# A nanobody against a Triticum urartu FHA domain-containing protein

Target, an FHA domain-containing protein from Triticum urartu (possibly a single domain of it): MSGMNAGMGSARGDQLDAGFAKLQGEDFQYIMQSYEIIVGRNSKKGNVDLDLSAVGGDRDVSRRHARIFYDFQHRSFALEVLGQHGCYVQRVLHRPGDDPVKLKSQDLIQIGQTQFYFLLPARPIFASFAGEETP

Starting nanobody, numbered sequentially along the chain: DVQLQASGGGSVQAGGSLRLSCVASQNLFGNPFLGWYRQVPGSQRERVALIVGDNIKYAGSVEGRFTISRDNAKNSIYLQMNNLKPEDSAVYYCRAFGWDDYWGQGTQVTVSS

Modelled complex:
């Protein structure tokens, strides 16, 4: 199960060139076009939304390693750690069982040996995203 | 919109130095990736140096010889190139990317043996 609905979050035509959020590494980008993605590595047992083995390395990366999602209650994106080796967010290690970590634009995420930034649009696509409070 | 203007290229003999500059028309604080790339005709553009937030990375072929830096007050990034080799000859492009992706127009570096 990869999203809130089978058809994904609705993106209108005037928003085709912008997603809800972007994950930007040195040599890859991933545009989130749903309110939830699973980050990890693909295997014979299943695929994830962002496959770190395809963009870097899978050392210390679980098949389902992190869930990045929009928390509607708190009106911000967050990261839930699923993988046993954890995730660094802004250089602080988080482990499975910890509360989800609130994400801000330009937070640095590291999973295994792969680093990438969590990015929000400089100009909000939807003015109501509470997690984008940096003027 | 952001425009990147690269300059400082030229011809130099092997062992020489050049300093490339890239000036942005707007500040670069919103782009966590700032870098220099180079391209030889007929080849793919390759990364030379990259600022990633607070960290700096270099291609192995230039490490120890090239230094990337930034000056936020001047909306600029630089590439100091020392001990230049003929294989460093290329068009050098600056890049600022994050949510958007901006490239400079390039500046030619030619190193003669």
């Amino acid at each position: 199960m990869s999203g809130m609905n089978a058809g994904m979050g609705s993106a209108r035509g005037d928003q085709l060139d912008a997603g809800f959020a972007k994950l930007q590494g040195e040599d890859f980008q991933y545009i989130m076009q749903s309110y939830e993605i699973i980050v990890g590595r693909n295997s014979k047992k299943g695929n994830v939304d962002l496959d770190l083995s395809a963009v870097g390395g899978d050392r210390d990366v679980s098949r389902r390693h992190a869930r990045i999602f929009y928390d509607f209650q708190h009106r911000s994106f967050a990261l839930e750690v699923l993988g046993q080796h954890g995730c660094y967010v802004q250089r602080v290690l988080h482990r499975p069982g910890d509360d989800p970590v609130k994400l801000k634009s330009q937070d640095l995420i590291q999973i295994g040996q792969t680093q990438f930034y969590f990015l929000l649009p400089a100009r909000p696509i939807f003015a109501s995203f509470a997690g984008e409070e940096t003027p | 919109d952001v425009q990147l203007q690269a300059s400082g290229g030229g011809s130099v003999q092997a062992g020489g130095s050049l300093r490339l500059s890239c000036v942005a028309s707007q500040n670069l604080f919103g782009n966590p990736f700032l870098g220099w790339y180079r391209q030889v005709p007929g080849s793919q553009r390759e990364r030379v140096a990259l600022i990633v937030g607070d960290n700096i990375k270099y291609a192995g072929s230039v490490e120890g010889r090239f230094t990337i830096s930034r000056d936020n007050a001047k909306n600029s990034i630089y590439l100091q190139m020392n001990n230049l080799k003929p294989e460093d000859s290329a068009v050098y492009y600056c890049r600022a990317f994050g949510w958007d992706d901006y490239w400079g127009q390039g500046t030619q570096v030619t190193v003669s043996s």

All structures and binding outcomes here were predicted by computation, and none came from an experiment.

## The contacts around target Gln24 and Tyr117

The first step, V52I in CDR2, left predicted affinity about the same. The binder's Val52 had rested against target Tyr117, whereas isoleucine, one carbon larger, touched target Glu26 instead. One contact apparently substituted for the other, and the starting design remained the running best.

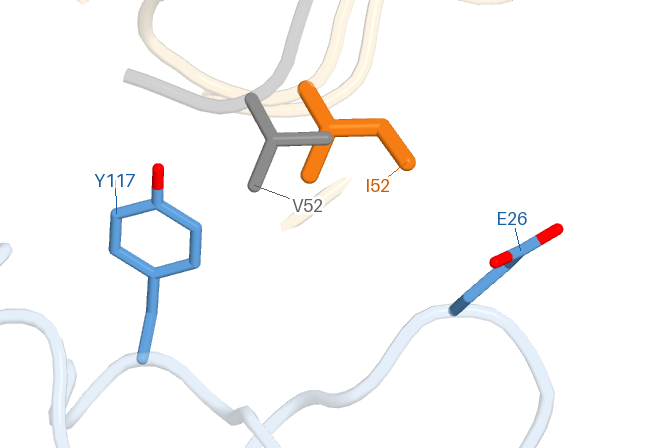
V52I is shown with target Glu26 and Tyr117, with the old side chain in gray, the new one in orange and target residues in blue. Here and below, any dashes link polar atoms that lie close in one sampled model; a bond that most other predictions lack is treated as absent in the text.

With F97D in CDR3, the nanobody was predicted to bind worse. The binder's Phe97 had lain against target Gln24. Aspartate hydrogen-bonded to that residue, but the pose shifted and binder Val52 lost contact with target Tyr117. A small polar group seemed a poor substitute for the ring's broad surface, and the mutation was dropped.

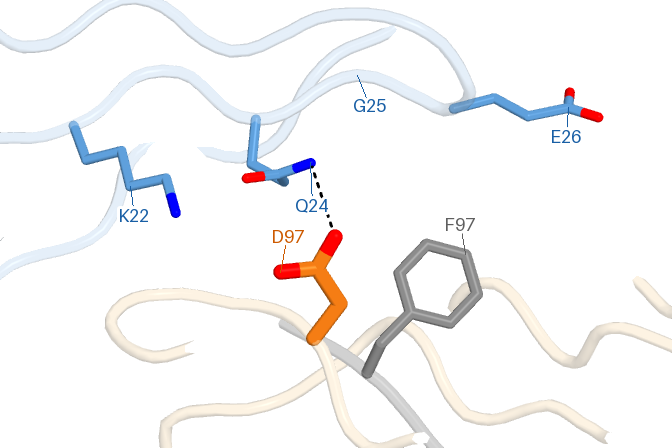
F97D is shown with target Lys22, Gln24, Gly25 and Glu26.

F33L in CDR1 was predicted to boost binding. Phenylalanine had touched target Gln24, Gly25, Glu26 and Tyr117, while leucine kept only Gln24 and Tyr117. Elsewhere, binder Asn55 gained a hydrogen bond to target Gln115, and binder Val52 came off Tyr117. The smaller hydrophobic side chain may have let the neighboring loops settle more comfortably. This design became the running best.

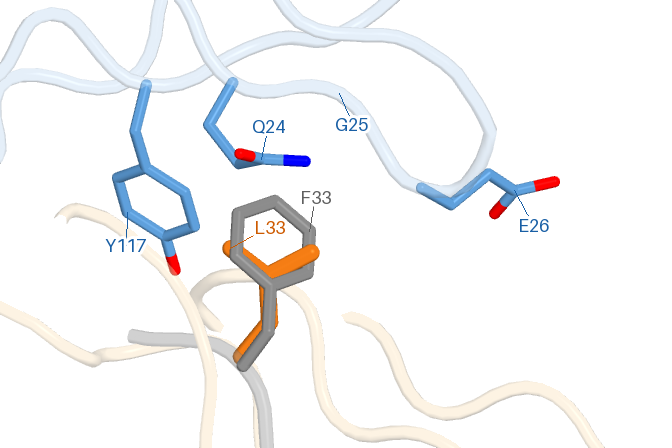
F33L is shown with target Gln24, Gly25, Glu26 and Tyr117.

## CDR2 beside target Arg91, and CDR3 at Gln24

D54Y made no appreciable difference to predicted affinity. The binder's Asp54 had sat against target Arg91 and formed a salt bridge with it. Tyrosine gave up the charge pairing but still lay along Arg91 and also reached target Leu108. Aspartate was retained.

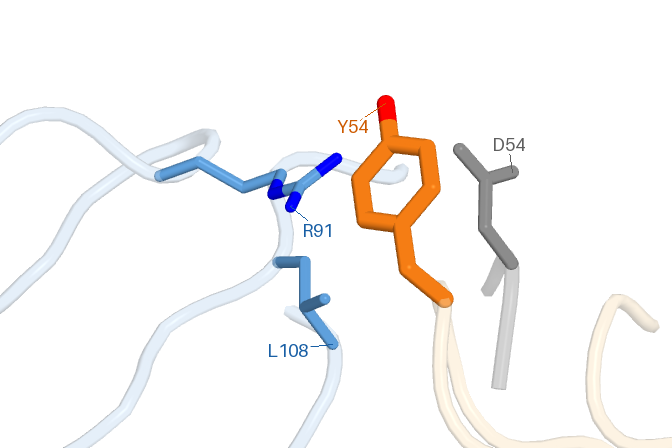
D54Y is shown with target Arg91 and Leu108.

The D54M variant was predicted to bind about as tightly as the running best. Methionine only grazed target Arg91, so the salt bridge was lost with little to replace it. That suggested the bridge contributed little, as is common for charge pairs exposed to water. The mutation was not kept.

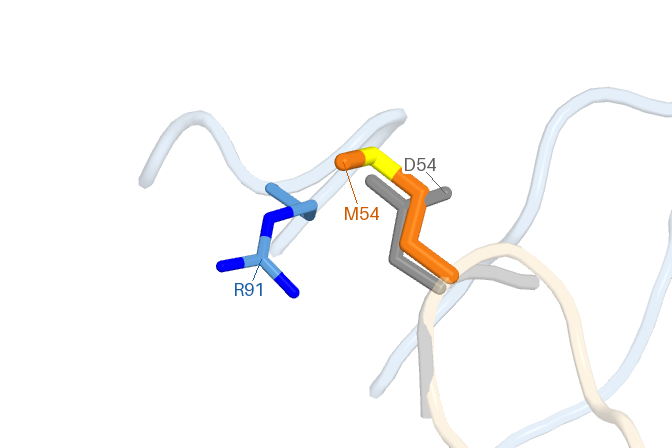
D54M is shown with target Arg91.

Predicted affinity decreased sharply with F97N. The binder's phenylalanine had covered target Gln24, and with asparagine there the complex could not be modelled with confidence. Since both aspartate and neutral asparagine had fared poorly, the likely problem was the loss of a large nonpolar surface more than charge. Phe97 stayed.

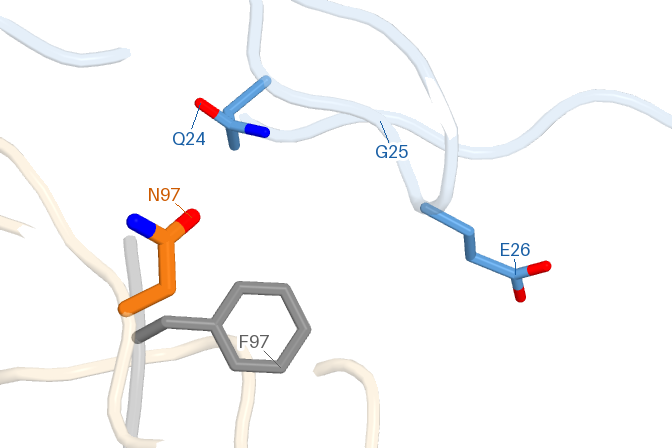
F97N is shown with target Gln24, Gly25 and Glu26.

## The loop glycines and binder position 33

G53L in CDR2 was predicted to bind far more weakly. The binder's Gly53 had made a backbone hydrogen bond to target Tyr117. Leucine preserved it and added contacts with target Leu108 and Tyr117, but the pose shifted. Making room for a side chain probably cost more than those contacts returned, and the step was discarded.

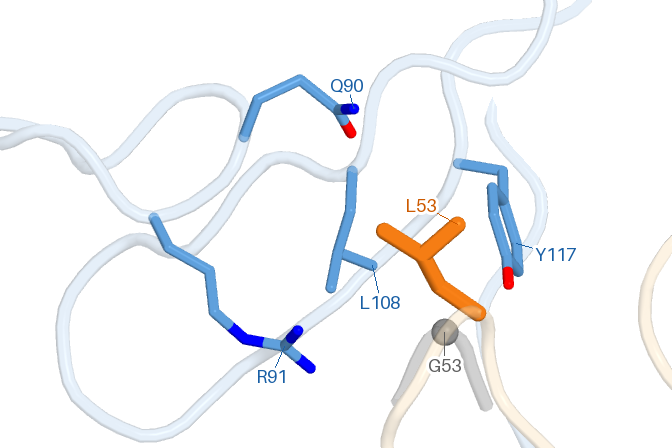
G53L is shown with target Gln90, Arg91, Leu108 and Tyr117.

The L33R variant was expected to be a much weaker binder. Leucine had nestled against target Gln24 and Tyr117, and arginine yielded no reliable pose. Although the acidic target Glu26 lay close by, a long, charged side chain seemed ill suited to a site that would shield it from water. Leu33 was kept.

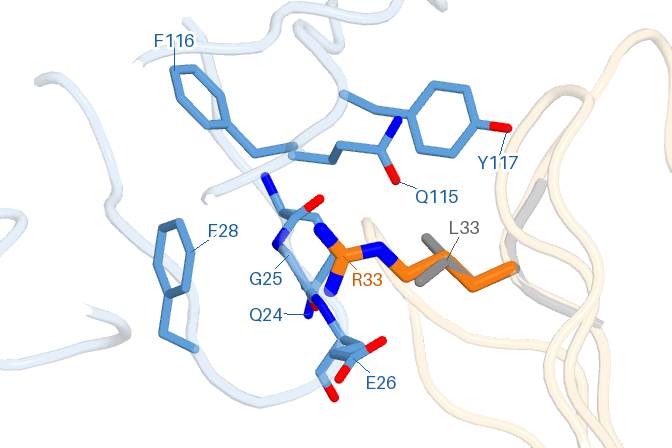
L33R, with the variant laid onto the earlier design's pose, is shown with target Gln24, Gly25, Glu26, Phe28, Gln115, Phe116 and Tyr117.

L33Q was predicted to diminish binding greatly. In place of leucine's contacts with target Gln24 and Tyr117, there was again no trustworthy binding arrangement. Glutamine is uncharged and close to leucine in size, which pointed to polarity as the difficulty. The running best was unchanged.

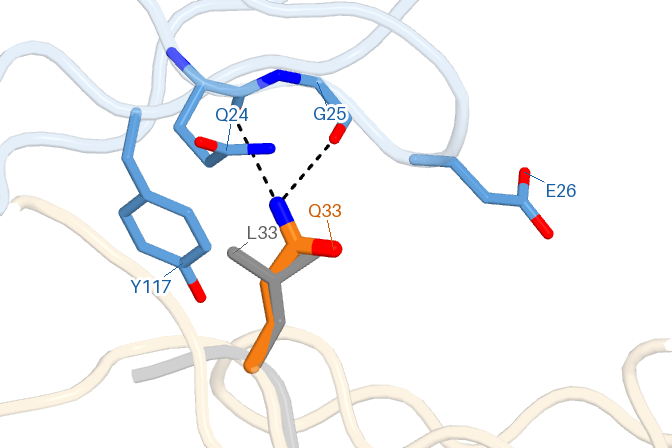
L33Q is shown with target Gln24, Gly25, Glu26 and Tyr117.

G98H in CDR3 was predicted to bind far worse. The binder's Gly98 had formed a backbone hydrogen bond with target Lys22, and with histidine the nanobody could not be placed confidently. So close an approach of the backbone may leave no space for a ring, or may require a conformation that glycine adopts most easily. The mutation was set aside.

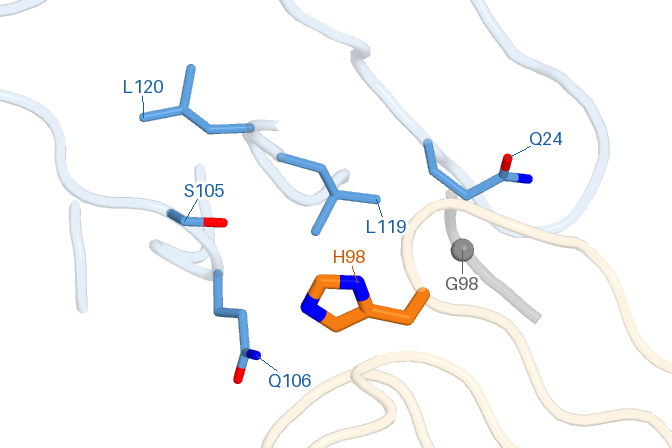
G98H is shown with target Gln24, Ser105, Gln106, Leu119 and Leu120.

With G53K, predicted affinity decreased. Lysine kept glycine's backbone hydrogen bond to target Tyr117 and added a contact with target Leu108. As with leucine, the extra contact did not help, which suggested that this CDR2 position worked best without a side chain. Gly53 remained.

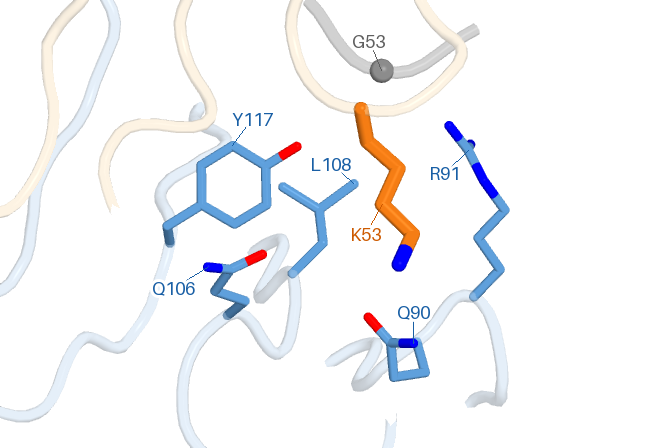
G53K is shown with target Gln90, Arg91, Gln106, Leu108 and Tyr117.

## The target's Gln24 to Glu26 stretch and its neighbors

The F97Y variant was predicted to bind more tightly. Tyrosine preserved the ring's contact with target Gln24, extended to target Glu26 and hydrogen-bonded to the Glu26 backbone. Binder Asn55 also gained a hydrogen bond to target Arg91. Unlike aspartate or asparagine, tyrosine offered a polar group without giving up nonpolar surface, which plausibly explained the gain. F97Y joined F33L in the running best.

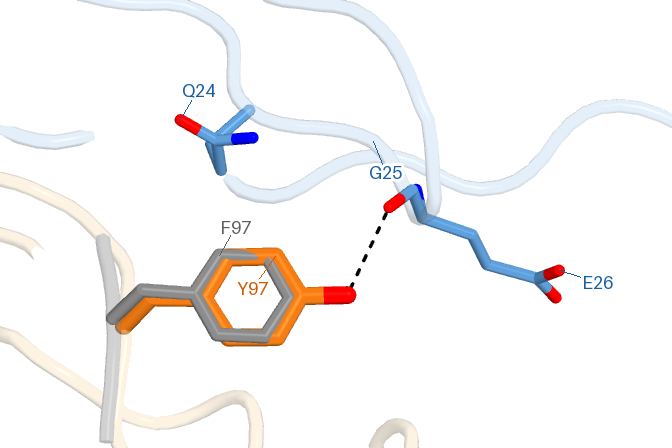
F97Y is shown with target Gln24, Gly25 and Glu26.

After D54G, predicted affinity was essentially unchanged. The salt bridge from binder Asp54 to target Arg91 disappeared, and glycine made only glancing contact with Arg91 and Tyr117 on the target. Even removing the side chain had no clear cost, strengthening the inference that this position carried little of the interface. The mutation was not carried forward.

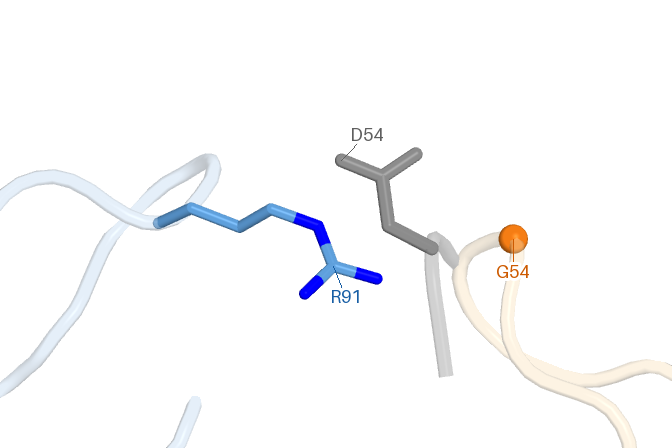
D54G is shown with target Arg91.

V52M was expected to give a stronger binder. In the running best, the binder's Val52 had touched target Glu26. Methionine instead lay along target Gln115, Phe116 and Tyr117, while binder Lys57 no longer packed against Glu26. The long, flexible side chain apparently reached a strand surface that the shorter, branched valine and isoleucine could not cover. V52M was added to the running best.

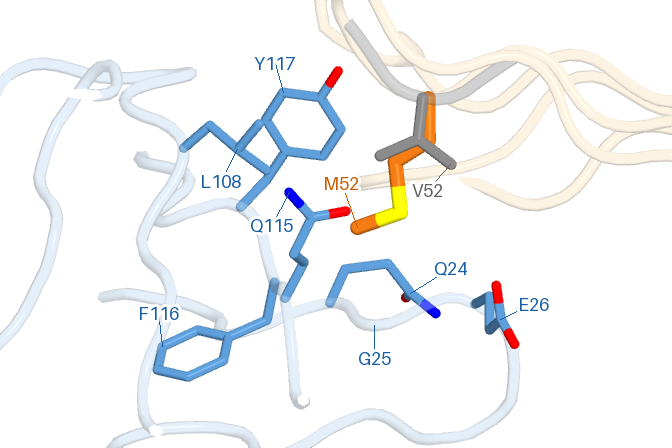
V52M, with the old binder laid onto the new pose, is shown with target Gln24, Gly25, Glu26, Leu108, Gln115, Phe116 and Tyr117.

Y97L was predicted to bind about equally well. Leucine retained the contact with target Gln24 but lost tyrosine's packing and hydrogen bond at target Glu26. The pose shifted: binder Leu33 left Glu26, binder Arg47 hydrogen-bonded to the Glu26 backbone, and binder Met52 picked up target Gly25 and Glu26. These gains may have offset the losses, so position 97 seemed to need nonpolar bulk more than an aromatic ring as such. Tyr97 stayed.

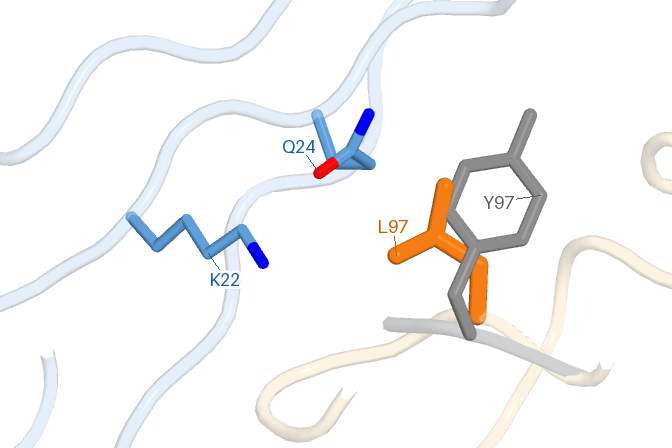
Y97L, with the old binder laid onto the new pose, is shown with target Lys22 and Gln24.

A large decrease in predicted affinity followed G98P. Glycine's backbone had hydrogen-bonded to target Lys22, and the proline variant had no dependable pose. Proline restricts the backbone and lacks an amide hydrogen. Together with the histidine result, this suggested that the loop relied on glycine's small size or flexibility, and Gly98 was retained.

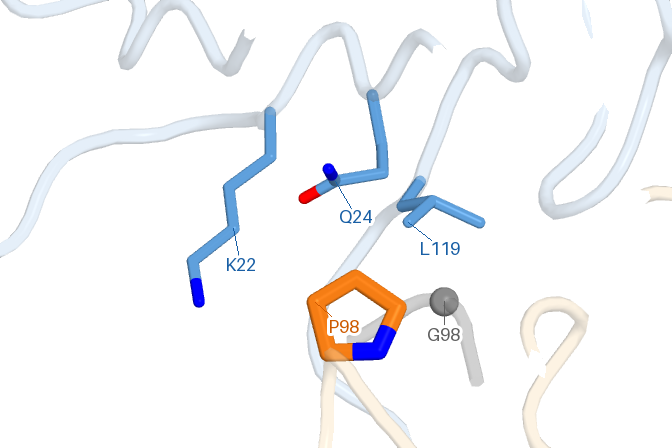
G98P is shown with target Lys22, Gln24 and Leu119.

The L33N variant was predicted to bind more weakly. In the running best, leucine had touched target Gln24, Glu26 and Tyr117. Asparagine kept only Tyr117 of these and hydrogen-bonded to the backbone of target Gly25. Binder Met52 gained contact with Gly25, while binder Tyr97 lost its packing against Glu26. The new hydrogen bond apparently could not make up for the lost hydrophobic surface, and the mutation was dropped.

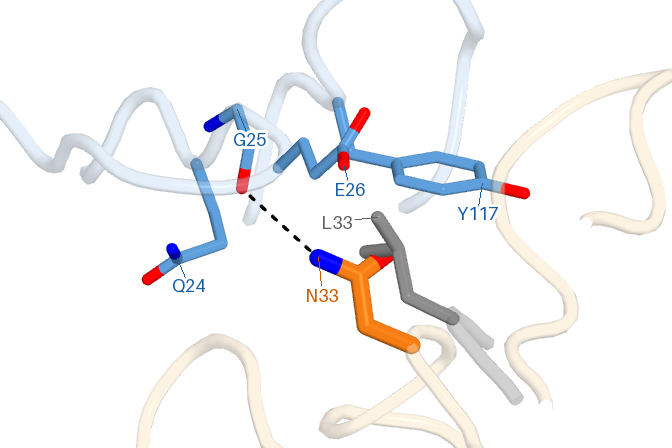
L33N is shown with target Gln24, Gly25, Glu26 and Tyr117.

## The whole interface

The best design overall carried F33L+V52M+F97Y. It was predicted to bind far better than the starting nanobody, and its interface was modelled with confidence.

Final sequence: DVQLQASGGGSVQAGGSLRLSCVASQNLFGNPLLGWYRQVPGSQRERVALIMGDNIKYAGSVEGRFTISRDNAKNSIYLQMNNLKPEDSAVYYCRAYGWDDYWGQGTQVTVSS

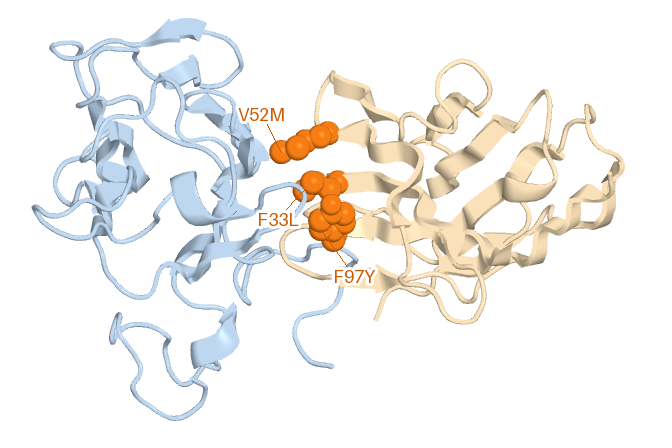
The whole final complex is shown with the target in pale blue, the binder in pale orange and the side chains that differ from the start as orange spheres.

The predictions favored nonpolar bulk at three binder positions around target Gln24, Glu26 and Tyr117. Position 33 did best with leucine, ahead of phenylalanine. Position 52 favored methionine, which reached along target Gln115 to Tyr117. Position 97 needed a large, mostly hydrophobic side chain over target Gln24: tyrosine improved on phenylalanine, and leucine later matched tyrosine.

They also favored keeping binder Gly53 and Gly98, whose backbones hydrogen-bonded to target Tyr117 and Lys22, respectively. Binder position 54 was tolerant, and its salt bridge to target Arg91 appeared dispensable.

Other contacts in the final model were never mutated, so their importance was untested. Binder Trp99 lay against target Ala21, Lys22 and Leu119 to Pro121, and binder Pro32 against target Tyr117 and Leu119. The binder's Arg47, Leu50 and Lys57 gathered around the acidic target Glu26, with Arg47 also pairing with Asp27, and binder Asn55 hydrogen-bonded to target Gln115.

The changes to avoid, by these predictions, were polar or charged side chains at binder position 33, small polar ones at 97, and replacement of either glycine, even when the new residue offered an extra contact or hydrogen bond.